Nanobody design against a Marinomonas DUF2383 protein

A surface that mixes helices, a short strand and loops poses a double chemical problem: a binder has to cover its nonpolar side chains while supplying partners for any backbone and charged groups it buries. The target here was a DUF2383 domain-containing protein from Marinomonas, possibly a single domain of it, and the binder was a nanobody. All structures and effects on binding came from computational prediction, not from experiment.

Target sequence: MTQSKATMPTYSEADARLMLDIFSISFDSSVANATLYARSTNTLEQHVFQRVATQYRALSDSLLSRLMSLPKDSGTMNVEAGYIAKAYLMALKSSNKHAPSRVMSVNRQSLKRIRKMLRRITDRAFVGWLSQYLAWIQLTLDHVQYQRNAMALEQLSSMG

Starting nanobody: DVQLVESGGGLVQAGGSLGLSCAASGTVTSLAVMGWYRQAPGKQREMVATSLTERYTFYADSAKGRFTISRDNAKNTVYLQMNSLKPEDTAVYYCNYRSLVKLKGGNEYWGQGTQVTVSS

Computed backbone of the complex, before any changes:
């Protein structure tokens, strides 16, 4: 039996627990947005939720690679739903008219939770790296909100 | 130090089942990846199934649908239930333990391996 030297980074126990929680949230978020994308018939919604799903998936895949040494194309991952998954599930049970806005609300909640956890992480390289992903996702969520606000203002002006 | 004790393995006919177990002891943490790799003669060692906590499990394409990894964190033990075994599954199966947290003596450990032989 030969003990190999670890080439993968290790973390404090507190940081490792936070990183696992962030992975859980990002994975659940990717699945929920992909689900809405698959069932949506509105082209704008499809584009938005495909993009958000892709962004959270890239984050979760990148987190996984930092936490584990898995072979490329490692096959099937089985994941029990985390606590944020319940919030997404409730949003997805909404009517097709309301589900998009409610999923976006949970997307913002997910990002806010990840930022809160990030402020507690002490590994500075990880913080710098994760901050770039969070900024990428935030820009998408802000753009969607801006579009919704612009559409609402157009509706009001047409009524006046 | 972490010590891994593997059990299970043996000879079985194609279509049969075997269960493997691997218990980690010593300076262990639940913040670890535990899993099973295998190496057939003339082939590179390959991942079969791994577990990051009880919640996240990963399977090689060759194993999905037939093999199930499970984990008992209280005992720091990982199990591999292998069903519908094929001659292609014949290999030495190794337990792997890798800590996410720095451990005295190193962060990655391998078991001695157990032979699984599936006859046609």
């Amino acid at each position: 039996m030969t003990q190999s030297k670890a080439t993968m980074p290790t973390y404090s126990e507190a940081d490792a627990r936070l990183m696992l929680d962030i992975f859980s949230i990002s994975f659940d978020s990717s699945v929920a947005n992909a689900t809405l994308y698959a069932r949506s018939t509105n082209t704008l919604e499809q584009h938005v939720f495909q993009r958000v799903a892709t962004q959270y998936r890239a984050l979760s895949d990148s987190l996984l690679s930092r936490l584990m040494s898995l072979p490329k194309d490692s096959g099937t991952m089985n994941v029990e739903a985390g606590y944020i998954a319940k919030a997404y599930l409730m949003a997805l049970k909404s009517s097709n008219k309301h589900a998009p806005s409610r999923v976006m609300s949970v997307n913002r909640q997910s990002l806010k939770r990840i930022r809160k956890m990030l402020r507690r992480i002490t590994d500075r390289a990880f913080v710098g790296w994760l901050s770039q992903y969070l900024a990428w996702i935030q820009l998408t969520l802000d753009h969607v909100q801006y579009q919704r606000n612009a559409m609402a203002l157009e509706q009001l002006s047409s009524m006046g | 130090d972490v010590q891994l004790v593997e059990s299970g393995g043996g000879l079985v006919q194609a279509g049969g089942s075997l269960g493997l177990s691997c218990a980690a002891s010593g300076t262990v943490t639940s913040l670890a990846v535990m899993g099973w790799y295998r190496q057939a003669p003339g082939k590179q060692r390959e991942m079969v199934a791994t577990s990051l906590t009880e919640r996240y499990t990963f399977y090689a394409d060759s194993a999905k649908g037939r093999f199930t990894i499970s984990r008992d964190n209280a005992k720091n033990t990982v199990y591999l239930q292998m069903n519908s075994l094929k001659p292609e599954d014949t290999a030495v199966y190794y337990c792997n333990y890798r800590s996410l947290v720095k451990l005295k003596g190193g962060n990655e450990y391998w078991g001695q391996g157990t032979q699984v032989t599936v006859s046609s």

Residues were numbered sequentially along each chain, without an antibody numbering scheme. Each step changed the parent sequence, meaning the best design so far, and was compared with it.

Step 1. F58P replaced a CDR2 phenylalanine that rested against the target's Leu64, Met68, Leu70 and Met77. The change was predicted to be severely damaging and was dropped. No reliable complex emerged. Proline probably covered this nonpolar patch poorly, and its ring may have distorted the backbone between binder residues 57 and 59, both hydrogen-bonded to the target.

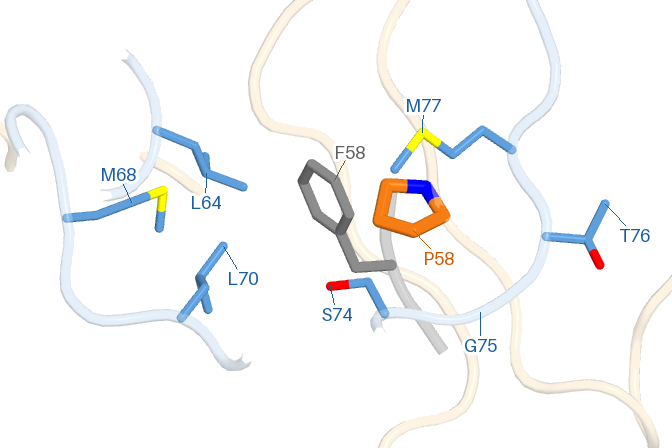
F58P near target Leu64, Met68, Leu70 and Met77, with the old side chain gray, the new one orange and target residues blue. Throughout, dashed lines are the polar contacts of just the one model drawn; the text goes by what most predictions agree on, which may be fewer bonds.

Step 2. Y56D+V101R altered Tyr56 in CDR2, which lay against the target's Phe23 and Val79, and Val101 in CDR3, which met the target's Glu13. The calculation strongly disfavored the pair, so the parent sequence stayed. The binding geometry was uncertain. Putting a carboxylate beside nonpolar groups could have been costly, but the two changes could not be separated.

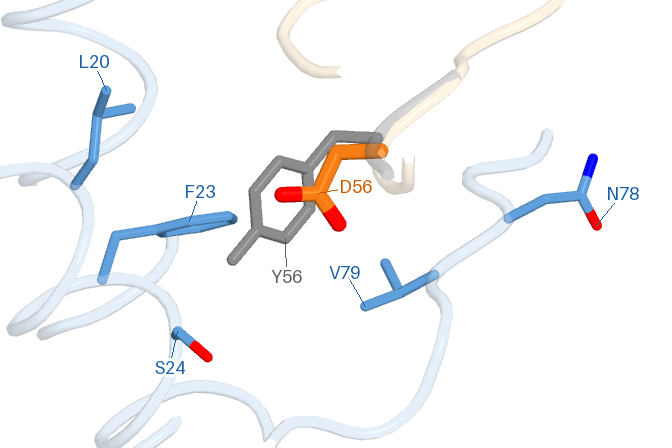
Y56D, overlaid on the earlier pose, near target Phe23, Ser24 and Val79.

Step 3. E108Y exchanged a CDR3 glutamate that only grazed the target's Gln3 and Ser4. The variant was a better predicted binder and became the parent sequence. Tyr108 merely brushed the target's Ala6. Elsewhere, binder Phe58 traded target Leu64 and Met68 for Gly75 and Thr76, and binder Leu100 left target Leu20. These contacts did not clearly explain the gain.

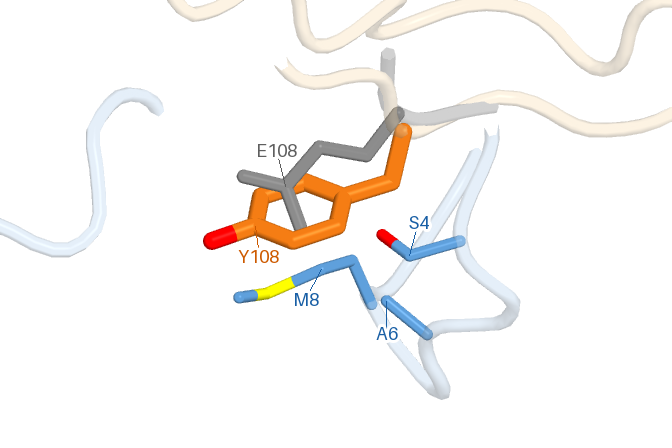
E108Y beside target Ser4, Ala6 and Met8.

Step 4. S99D put a negative charge in CDR3, where serine had made slight contact with the target's Thr10. This was predicted to be highly damaging and was not kept. The model found no dependable pose. So small a contact explained little, though the serine may have helped shape the loop between the binder's interface residues Arg98 and Leu100.

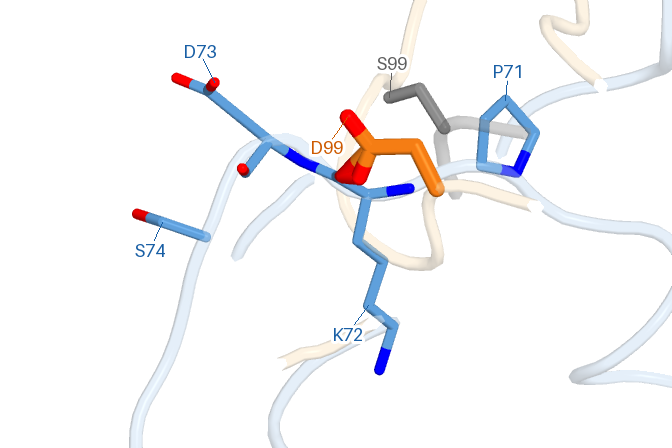
S99D with target Pro71, Lys72, Asp73 and Ser74.

Step 5. L52Y enlarged a CDR2 leucine seated against the target's Leu20 and Met68. The result was a poorer predicted binder, and leucine stayed. Tyr52 reached target Leu64, Met68 and Met77, while binder Phe58 lost target Leu70. Although binder Tyr56 gained a hydrogen bond to target Ser24 and binder Leu100 recovered target Leu20, the larger ring may have crowded the patch beside Phe58.

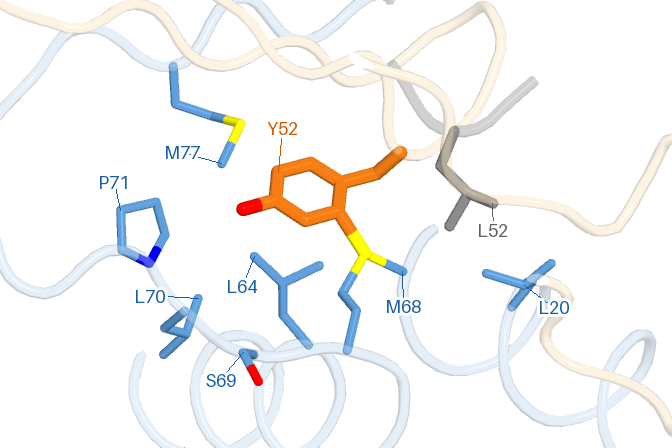
L52Y among target Leu20, Leu64, Met68 and Met77.

Step 6. S51V+S99N replaced two lightly engaged serines, Ser51 in CDR2 near the target's Met68 and Ser99 in CDR3 near its Thr10. The pair was heavily disfavored by the calculation and discarded. No trustworthy complex was obtained. Together with step 4, this suggested limited room at position 99, although S51V could equally have been responsible.

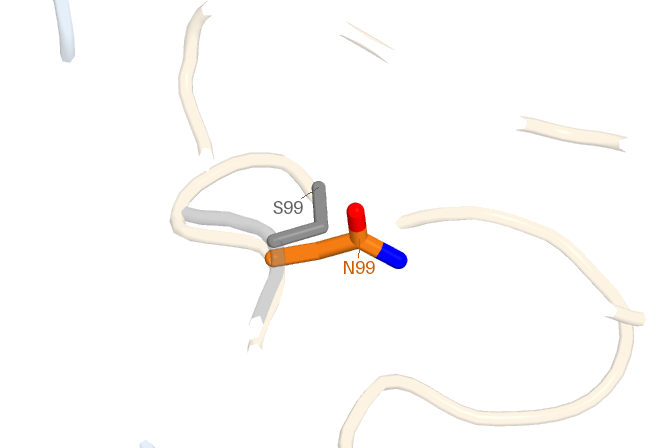
S99N, with no target residue close enough to be drawn.

Step 7. R55I removed a CDR2 arginine that lay against the target's Glu80 and shared a backbone hydrogen bond with it. The variant was a much poorer predicted binder, so arginine was retained. Ile55 only skimmed target Asn78, Val79 and Glu80, and the backbone bond disappeared. Binder Phe58 also lost target Gly75 and Thr76, despite gains for binder Met47 and Tyr56. A long, positive side chain probably suited this acidic neighbor better than a branched hydrocarbon.

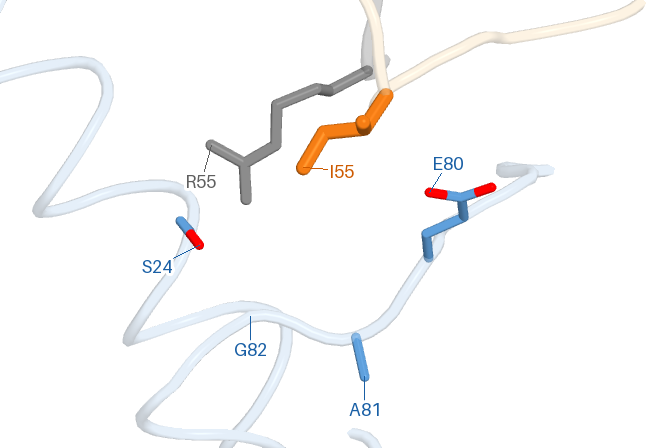
R55I near target Ser24, Glu80, Ala81 and Gly82.

Step 8. F58D returned to the CDR2 phenylalanine, which now contacted the target's Leu70, Gly75, Thr76 and Met77. The calculation disfavored it by a wide margin, and the parent sequence stood. The complex could not be placed with confidence. Aspartate would probably have had to shed water against leucine and methionine without finding a compensating charge.

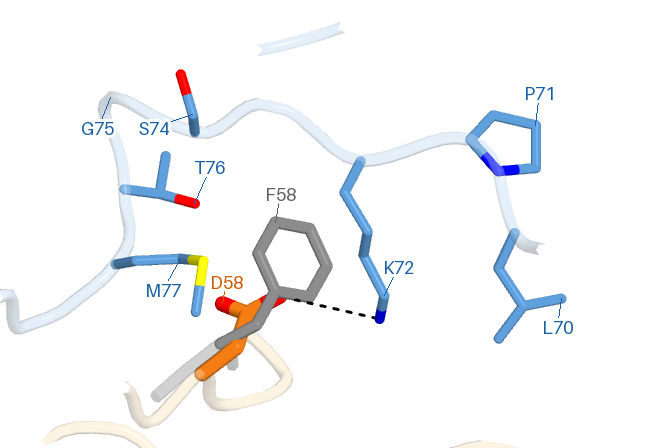
F58D near target Leu70, Gly75, Thr76 and Met77.

Step 9. V101A trimmed the CDR3 valine that leaned on the target's Glu13. Even this small change was predicted to be very damaging, and it was rejected. No convincing pose remained. Valine may have covered the hydrocarbon portion of the glutamate, or steadied the loop, in a way alanine could not.

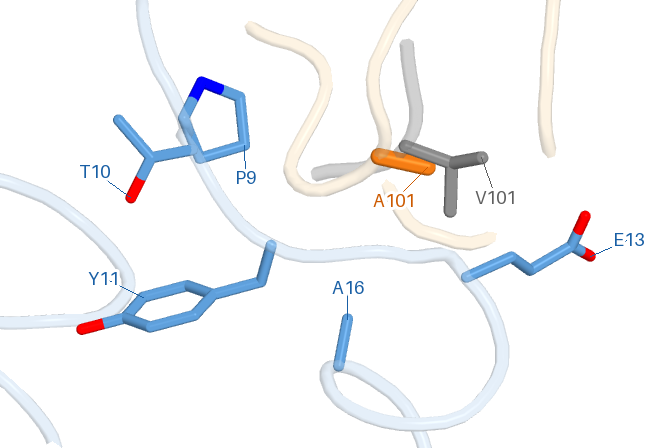
V101A near target Tyr11, Glu13 and Ala16.

Step 10. K102N neutralized a CDR3 lysine at the fringe of the target's Thr10 and Tyr11. The variant ranked as a far poorer predicted binder and was set aside. Its placement on the target was unreliable, and the lysine's faint contacts did not account for so large an effect.

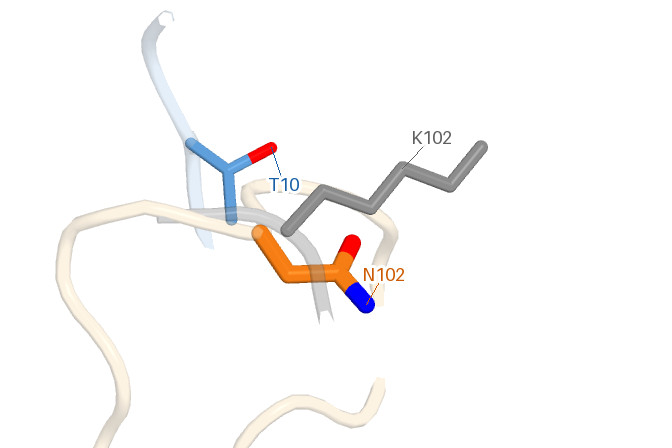
K102N, overlaid on the earlier pose, beside target Thr10.

Step 11. T57S+F58V shrank adjacent CDR2 residues. Thr57 had formed a backbone hydrogen bond with the target's Asn78, and Phe58 had covered its Leu70, Gly75, Thr76 and Met77. The combination was predicted to be advantageous, and both changes entered the parent sequence. The nanobody shifted along the target strand: Ser57 now paired with target Glu80, and binder Arg55 moved from target Glu80 to Gly82. Val58 settled against target Leu64, Met68 and Met77. Binder Thr50 gained target Met68 and binder Leu52 gained target Phe23, while binder Tyr56 left target Val79. Smaller side chains may have allowed this new alignment, with valine preserving nonpolar contact, but neither change could be credited alone.

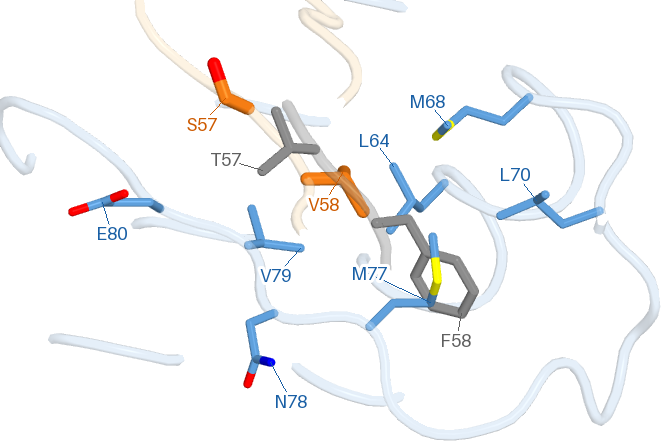
T57S+F58V near target Leu64, Met68, Met77, Asn78 and Glu80.

Step 12. L31Q made a CDR1 position polar where leucine had lain against the target's Glu13 and Arg17. It was strongly disfavored by the calculation and went no further. The model gave no credible arrangement. Despite their charged tips, both target residues have hydrocarbon stems, which leucine probably covered better than glutamine.

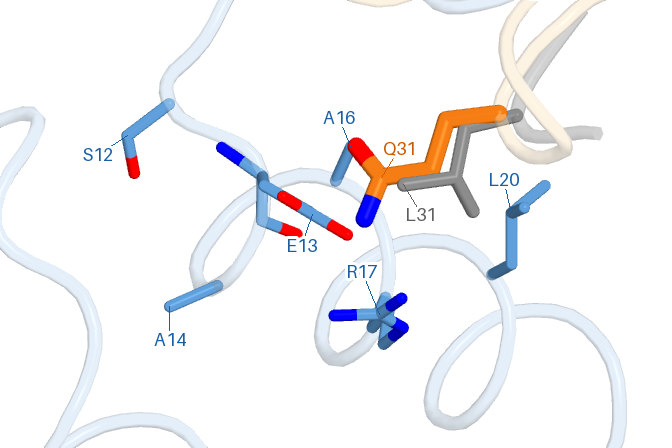
L31Q, overlaid on the earlier pose, near target Glu13, Arg17 and Leu20.

Step 13. V33L+Y108T changed Val33 in CDR1, which scarcely reached the target's Leu67, and Tyr108 in CDR3, by now resting on the target's Ser4 and Met8. Together they were predicted to be very damaging, leaving the parent sequence unchanged. Leu33 contacted target Met68, but Thr108 hardly touched target Met8. Binder Arg98 moved its hydrogen bond from the backbone of target Leu67 to that of Met68, and binder Leu52 lost target Leu20. Losing the aromatic ring was a plausible cause, though this step did not isolate it.

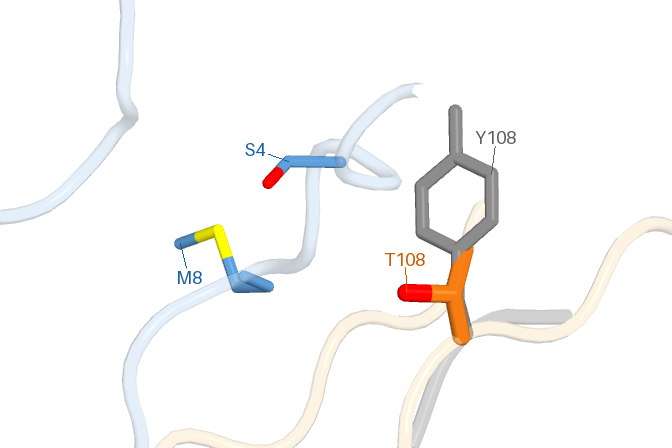
Y108T beside target Ser4 and Met8.

Step 14. L100T+V101Y altered neighbors in CDR3. Leu100 had contacted the target's Leu20 and Leu67 and made a backbone hydrogen bond with its Tyr11, while Val101 had met its Glu13. This was a much poorer predicted binder and was abandoned. No well-defined complex resulted. Threonine may have underfilled the space by the leucines, or tyrosine may have been too bulky.

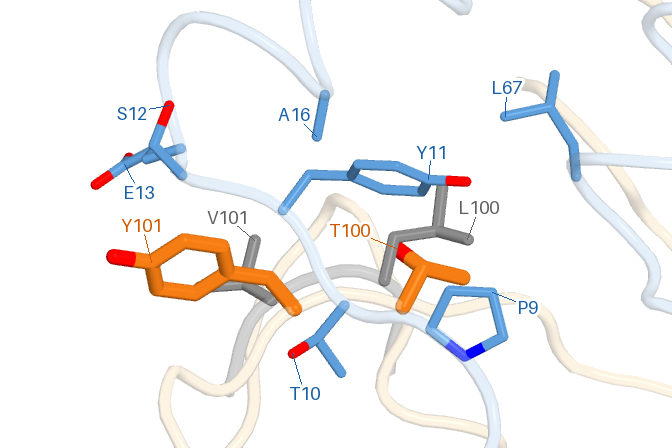
L100T+V101Y, overlaid on the earlier pose, near target Tyr11, Glu13, Ala16 and Leu67.

Step 15. V33L alone lengthened the CDR1 valine that just brushed the target's Leu67. The calculation favored it, and it was kept. Leu33 again reached target Met68, and binder Leu52 again lost target Leu20. The extra carbon probably improved nonpolar packing. The comparison also pointed to Y108T as the liability in step 13.

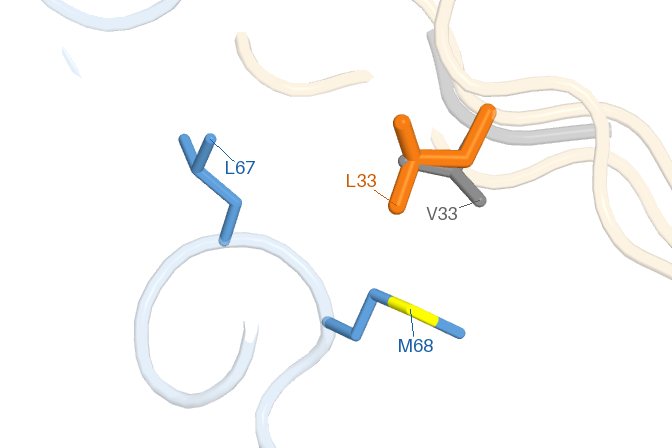
V33L beside target Leu67 and Met68.

The best design carried V33L+T57S+F58V+E108Y. It was a far better predicted binder than the start, with a confidently modelled interface.

Final nanobody: DVQLVESGGGLVQAGGSLGLSCAASGTVTSLALMGWYRQAPGKQREMVATSLTERYSVYADSAKGRFTISRDNAKNTVYLQMNSLKPEDTAVYYCNYRSLVKLKGGNYYWGQGTQVTVSS

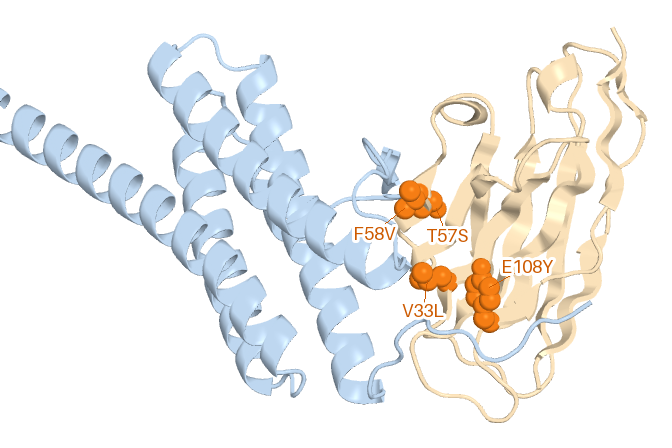
The final complex, with the target pale blue, the binder pale orange and side chains that differ from the start as orange spheres.

For this target, the predictions favored aliphatic side chains over the helical surface: binder Leu33, Leu52 and Val58 around target Leu64 and Met68, Leu100 against target Leu20 and Leu67, and Leu31 and Val101 by target Glu13. They also favored backbone pairing of binder Arg55, Ser57 and Tyr59 with target Gly82, Glu80 and Asn78. In the final model, binder Arg55 formed a salt bridge with target Asp28, and binder Tyr56 covered target Phe23 and Phe27. In CDR3, Arg98 hydrogen-bonded to target backbone, and an aromatic residue at 108 was preferred by target Met8.

The calculations argued against proline or aspartate at binder position 58, tyrosine at 52, isoleucine at 55, glutamine at 31, alanine at 101 and threonine at 108. They also favored leaving the binder's Ser99 and Lys102 in place, even though both barely met the target.